A single tryptophan lies among the strand residues of this site on the copper resistance protein CopC from a Gemmatimonadaceae bacterium, accompanied by a few aliphatic side chains and several arginines.

Target sequence: MRRRLLTRLAGVTLLASLPVVTFAAARHLKLIRSEPLANAHLTASPTTVKLWFTQRPELTVTSIKVKSGTGTTAVERALAPLARAAAANSPITAPVGAALAPGHYEVVWRTMARDGHVLNGVIPFDVGAAH

The binder is an acidic, 80-residue minibinder with two helices.

Starting sequence: NNDYEGMSLEELMEEFERLMEELEDLIILYMRIMNDLQSGDNSESQQEQYEEQLEEVEEAEEETLQEMMMVYMLIMMKLQ

Predicted complex (target, then binder):
């Protein structure tokens, strides 16, 4: 907690008193947060997938799929259309479409940083049986 | 692969604005994650994920501020 607050305050002060420093500054595009969370156990199918990145990758270089099953029974559903609202801190969103039956699923995503570096990842989650 | 030294003053100012927008995104994301962390209903797995998310946001904030400082310095050099 205290370190996080000091980091924000130090940022403002730093802009006012810049030293001459050589940086090998490399900002890395990363997925920070998702809905569903990794390893979530949901009681109902999600209606939307949401991905928050450290930067704002272009929608045109981004893909999101939901995968179910394994081996020869694996099924992939590409999610479209992708969207991102104009408001600050808006995630990339994709509608799931038809409700997912109870089972194990993975969100499979791919995107590209402004420098052309390709990133991808997998977010596992479960959908439980209806009560 | 950002090469700021080859950018014009206009390009540098646009880049500074873009970095400010990304920093605003990160500050808001930090607050959202902090709210989740403090909710009290988290599993151990959720708690660990939120703590990792906060660490990653802090790192991204530091990197963004460092880059803003470099761009700011280059802008000031071109204004001389």
């Amino acid at each position: 907690m205290r370190r996080r607050l000091l980091t924000r305050l130090a940022g403002v002060t730093l802009l006012a008193s810049l030293p001459v420093v050589t940086f090998a500054a490399a900002r890395h595009l990363k997925l920070i947060r998702s809905e569903p969370l990794a390893n979530a156990h949901l009681t109902a199918s999600p209606t939307t997938v949401k991905l928050w990145f450290t930067q704002r990758p272009e929608l045109t270089v981004t893909s999101i799929k939901v995968k179910s099953g394994t081996g020869t029974t694996a099924v992939e559903r590409a999610l479209a259309p992708l969207a991102r609202a104009a408001a600050a801190n808006s995630p990339i969103t994709a509608p799931v479409g038809a409700a997912l039956a109870p089972g194990h699923y993975e969100v499979v995503w791919r995107t590209m940083a402004r420098d052309g570096h390709v990133l991808n990842g997998v977010i596992p989650f479960d959908v439980g049986a209806a009560h | 692969n950002n090469d700021y030294e080859g950018m014009s003053l206009e390009e540098l100012m646009e880049e500074f604005e873009r970095l400010m927008e990304e920093l605003e995104d990160l500050i808001i994301l930090y607050m959202r994650i902090m709210n989740d962390l403090q909710s009290g209903d988290n599993s151990e797995s959720q708690q660990e994920q939120y703590e990792e998310q906060l660490e990653e946001v802090e790192e991204a904030e530091e990197e963004t501020l460092q880059e803003m400082m470099m761009v700011y310095m280059l802008i000031m050099m071109k204004l001389q």

Binder L29 rests against that tryptophan, target W52, and against target I32, while binder carboxylates pair with target R27, K30, R33, R56 and R114. All structures here are modelled, and every effect on binding comes from a calculation on the interface rather than from an experiment. Substitutions are always in the binder and are made on the parent sequence, the best design so far.

## Design 1

L19W, I28S, E55Y and E58W give a large predicted loss. On helix 1, I28 packs against target A88 and N89, whereas the smaller serine reaches only N89. The binder shifts, breaking the salt bridges from E21 to target R56 and from E22 to target R27. The three new aromatics offer almost no contact in return.

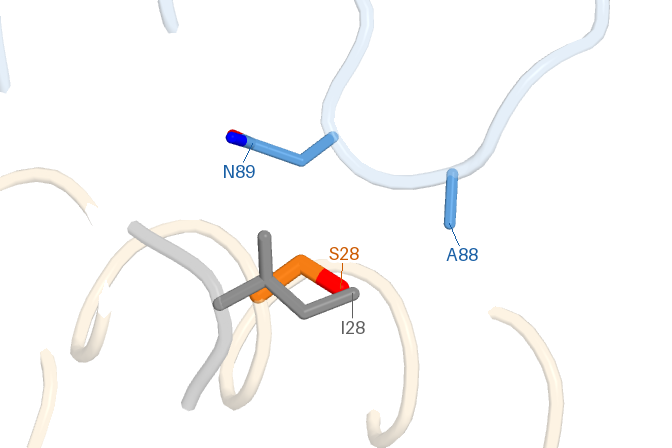
I28S beside target A88 and N89, with the old side chain gray, the new one orange and target residues blue. Here and below, any dashes link polar atoms that lie close in one sampled model; the text follows the consensus of the predictions, so the two can differ.

## Design 2

With I27D and R32D, both in helix 1, predicted affinity is about unchanged. Previously unengaged, position 27 now forms salt bridges with target R4 and R8. Position 32 trades packing against target R33 for a hydrogen bond to target N89. These polar contacts bring no evident benefit, and the parent sequence stays.

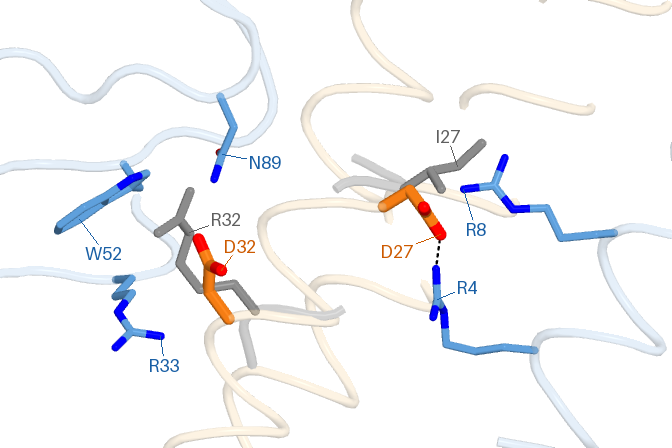
R32D and I27D with target R4, R8, R33, W52 and N89.

## Design 3

The variant carrying N1F, L29D, E62D and L65F is expected to be a much weaker binder. It has no reliable pose. Of the four original residues, only L29 makes substantial contact, so a plausible cause is the cost of burying a carboxylate against target I32 and W52.

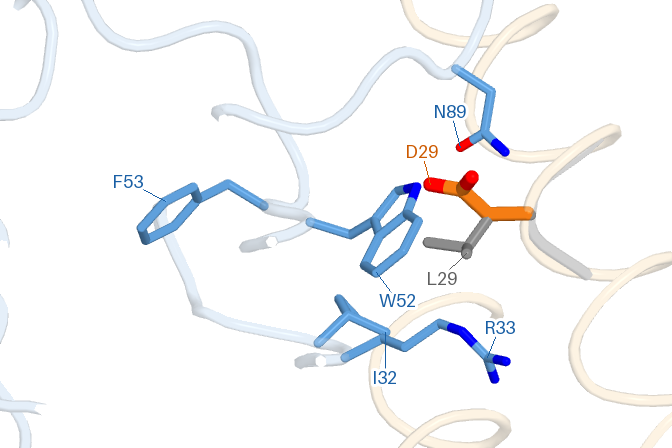
L29D laid onto the parent's pose, near target I32, R33 and W52.

## Design 4

Y30W, R32L, E63W and Q66Y leave predicted affinity roughly level. All four add packing: W30 with target R4 and R8, L32 with target W52, W63 with target V21, and Y66 with target L18 and V21. Meanwhile D25 loses its hydrogen bond to target N89, and E67 its packing against target R27, perhaps cancelling the additions. None is kept.

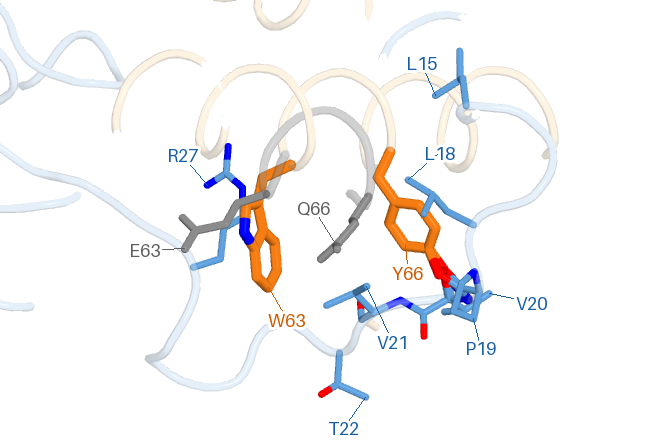
Q66Y and E63W with target L18, V21 and R27.

## Design 5

Predicted affinity is far lower with L29A and E59I, and the binder cannot be placed with confidence. Alanine lacks leucine's reach toward target I32 and W52, and isoleucine cannot replace the salt bridge from helix 2 to target K30. Either could be responsible.

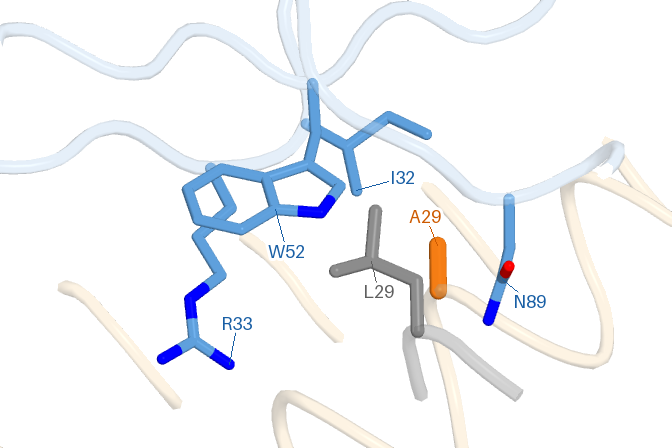
L29A with target I32, R33, W52 and N89.

## Design 6

R32H and Q53L bring a large predicted loss, with no dependable pose. In the parent sequence both residues lie against target R33, and Q53, on helix 2, also hydrogen-bonds to it. Leucine cannot make that bond, though its effect is not separable from the histidine's.

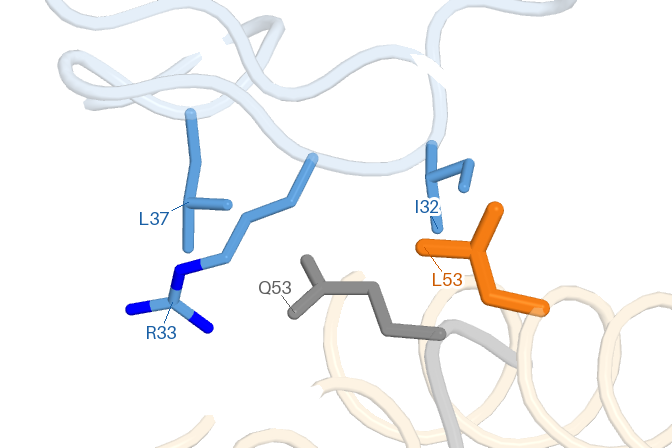
Q53L beside target I32, R33 and L37.

## Design 7

Combining R18I, Q49D, E59S and A60L is expected to make a far weaker binder. Its placement is uncertain, leaving only the old contacts as clues. Serine removes the charge paired with target K30, leucine may crowd target T54 where alanine fits, and aspartate may forfeit Q49's hydrogen bond to the backbone of target A38.

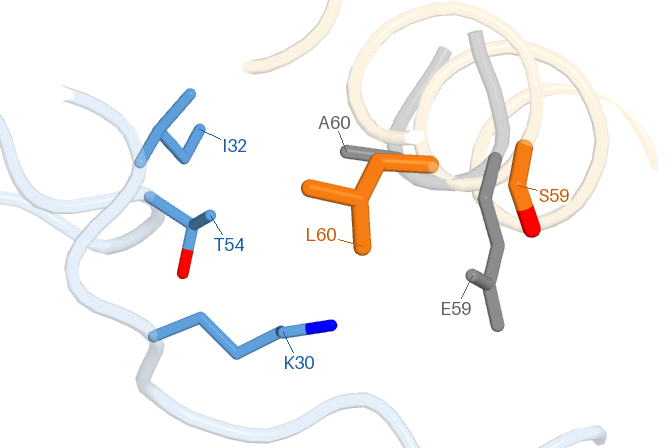
A60L and E59S with target K30, I32 and T54.

## Design 8

For L19E, D25W, M34I and Q46V, predicted affinity is lower. W25 spreads from helix 1 over target W52, A88, N89 and S90 but gives up aspartate's salt bridge to target R56, which also loses binder E21. E19 pairs with target R27 as E67 lets go. The added surface apparently does not repay the lost charge pairing.

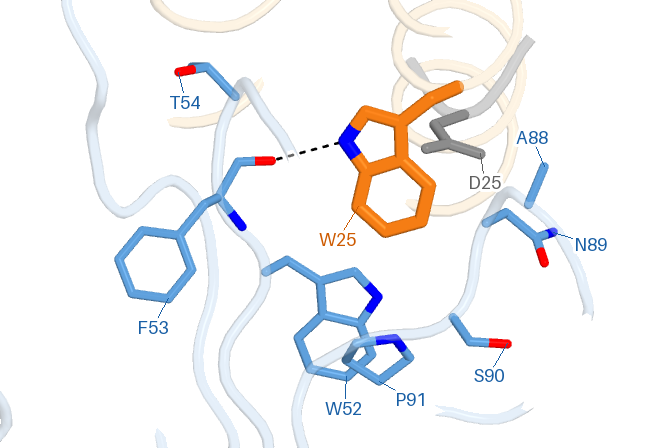
D25W among target W52, F53, A88, N89 and S90.

## Design 9

N1S, E21A, E58P and E63Y produce a steep predicted loss. No trustworthy pose emerges. Alanine removes a partner of target R56, and proline probably disturbs helix 2, even though E58 itself has no lasting target contact. Tyrosine also replaces an acid beside target R27.

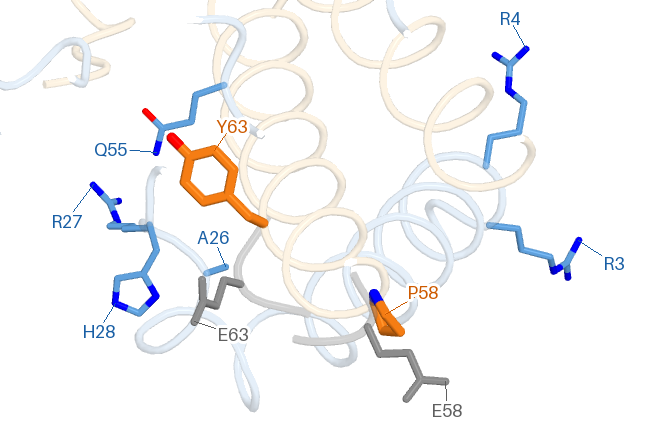
E63Y and E58P with target R3, R4, A26, R27, H28 and Q55.

## Design 10

The design with E14K, R18T, Q53I and Y72A is expected to be a weaker binder. I53 still meets target I32 but loses glutamine's packing and hydrogen bond with target R33. L29 also leaves target W52, and Q49 releases target A38. New bonds from E22 to target R56 and R114 seem insufficient to compensate.

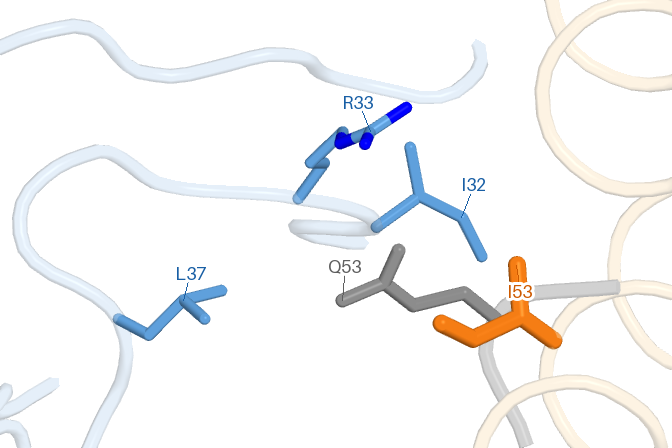
Q53I beside target I32, R33 and L37.

## Design 11

N2L and Y50F yield a predicted gain. F50, on helix 2, packs against target L37 as tyrosine does, and L2, in the N-terminal loop, newly grazes target R114. E22 gains a hydrogen bond to the backbone of target R56, while D25 and L26 each lose a contact. Dropping the hydroxyl may suit a leucine neighbour, but the contacts do not clearly explain the result. Both substitutions enter the parent sequence.

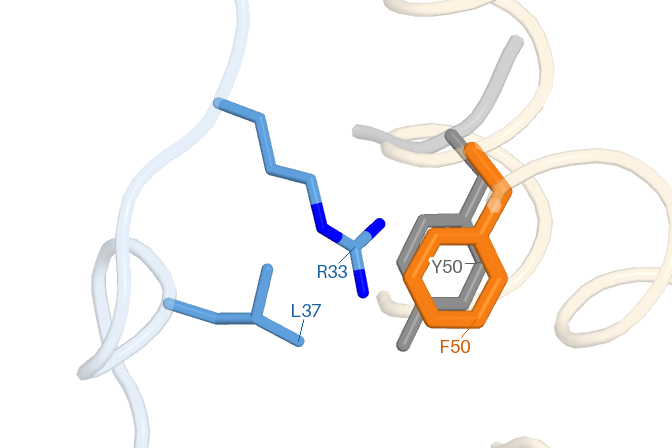
Y50F with target R33 and L37.

## Design 12

After E21K, L29V, R32Q and Q53E, predicted affinity is lower than for the new parent sequence. The pose moves, although V29 retains target I32 and W52, and E53 forms a salt bridge with target R33 while leaving I32. Charge reversal at position 21 breaks the bridge to target R56, a likely contributor.

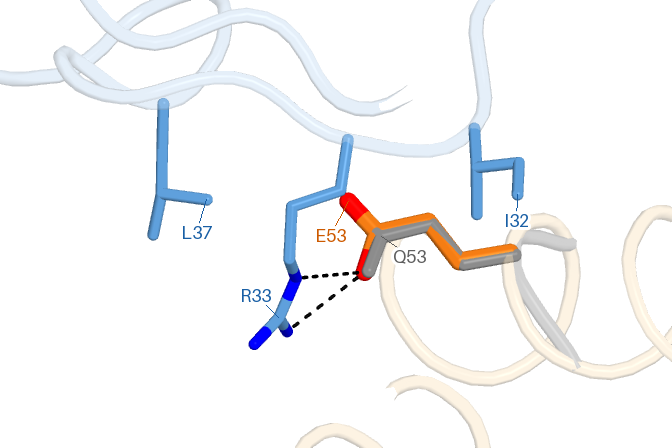
Q53E with target I32, R33 and L37, the old binder laid onto the new pose.

## Design 13

E22V, L29F, Q53N and E63K cause a large predicted loss, and no pose is convincing. Valine removes an acid paired with target R27, and lysine puts a positive charge beside that same arginine. Phenylalanine may also be too bulky against target I32 and W52, and asparagine too short for target R33.

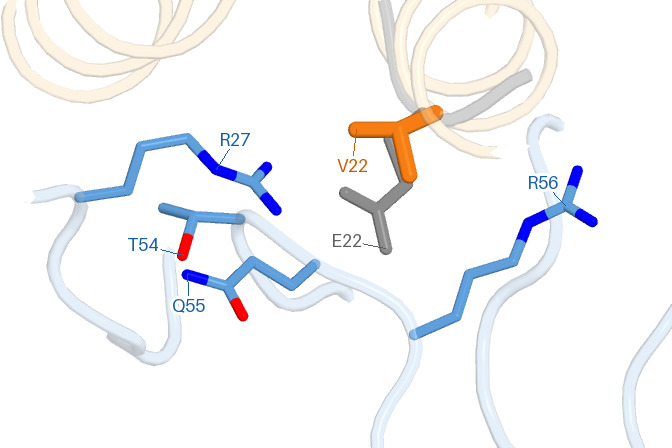
E22V laid onto the parent's pose, with target R27, T54, Q55 and R56.

## Design 14

With R18Q, E22D, R32K and E63W, the binder is expected to be weaker. In a shifted pose, W63 on helix 2 covers target A26, R27, H28 and Q55. However, both D22 and E67 now lack salt bridges to target R27, which may outweigh the broader packing.

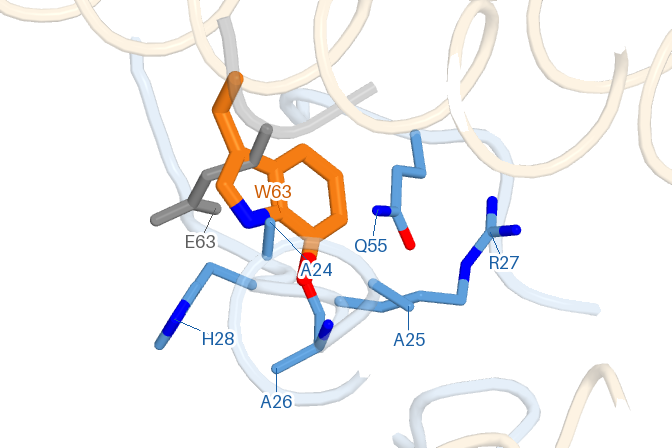
E63W with target A26, R27, H28 and Q55.

## Design 15

N1H, R18I, I28A and M70E make little difference to predicted affinity. The backbone of H1 hydrogen-bonds to target D115, and A28 packs against target A88 and N89 despite its size. I18 removes a like charge near target R27 and R114 but sheds packing, and E70 loses methionine's contact with target F23. These effects may balance, and the parent sequence stands.

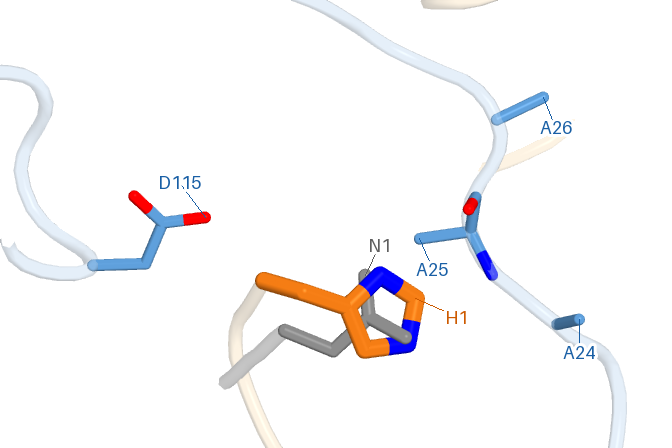
N1H with target A24, A25, A26 and D115.

## Design 16

Predicted affinity is higher with E5A, E22D, I33T and E67D. On helix 2, D67 keeps the salt bridge to target R27 and adds hydrogen bonds to the backbone of target A26 and R27, suggesting that the shorter acid fits this loop well. Unlike in design 14, D22 holds its bridge to target R27. A5 and T33 contact the target much as before, while N1 gains bonds to target A25 and D115. No substitution is tested alone, and all four are kept.

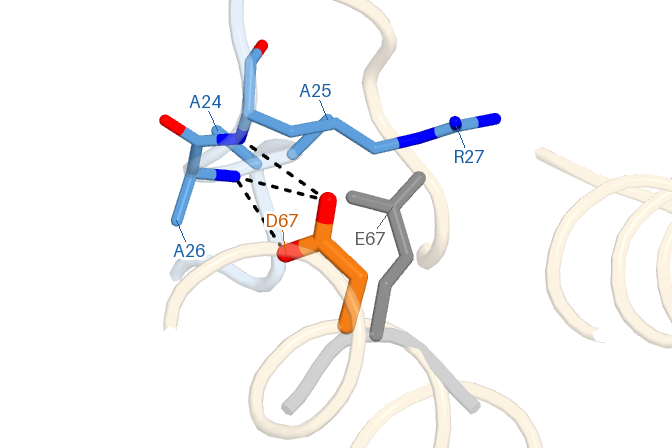
E67D with target A24, A25, A26 and R27.

## What the predictions favor

Design 16 is the best overall. It carries N2L, E5A, E22D, I33T, Y50F and E67D, and is expected to be a much stronger binder than the start.

Final sequence: NLDYAGMSLEELMEEFERLMEDLEDLIILYMRTMNDLQSGDNSESQQEQFEEQLEEVEEAEEETLQDMMMVYMLIMMKLQ

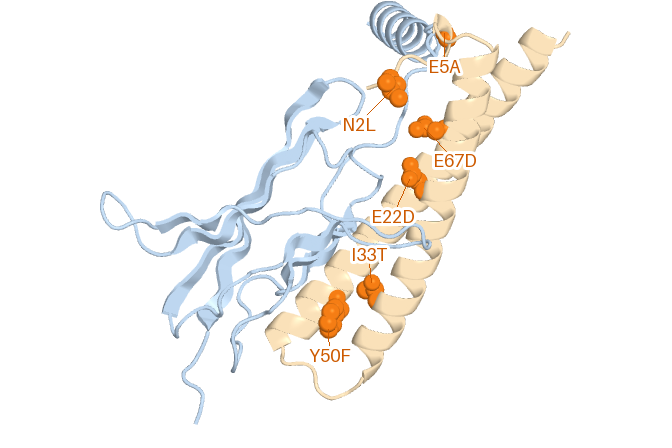
The final complex, with the target pale blue, the binder pale orange and side chains that differ from the start as orange spheres.

The predictions favor acids facing the target's basic residues: binder positions 15, 22 and 67 for R27, 15 also for R114, 21 and 25 for R56, 36 for R33, and 56 or 59 for K30. Against the target's strands, they favor leucine at 29 for I32 and W52, and glutamine at 53 to both pack against I32 and hydrogen-bond to R33. Every design altering either position is predicted to be weaker, though always with other substitutions present.

Around these, the best model has phenylalanine at 50 against target L37 and a small alanine at 60 against target T54. The binder's N-terminal loop and D67 hydrogen-bond to the backbone of the target loop from F23 to R27, while hydrophobic M70, M73 and L74 gather on target F23.

The predictions discourage removing the acids that pair with target R27 or R56, changing the size or charge of position 29, and placing proline within a helix. They also give no support to adding bulky aromatics simply for more contact, particularly when salt bridges are lost along the way.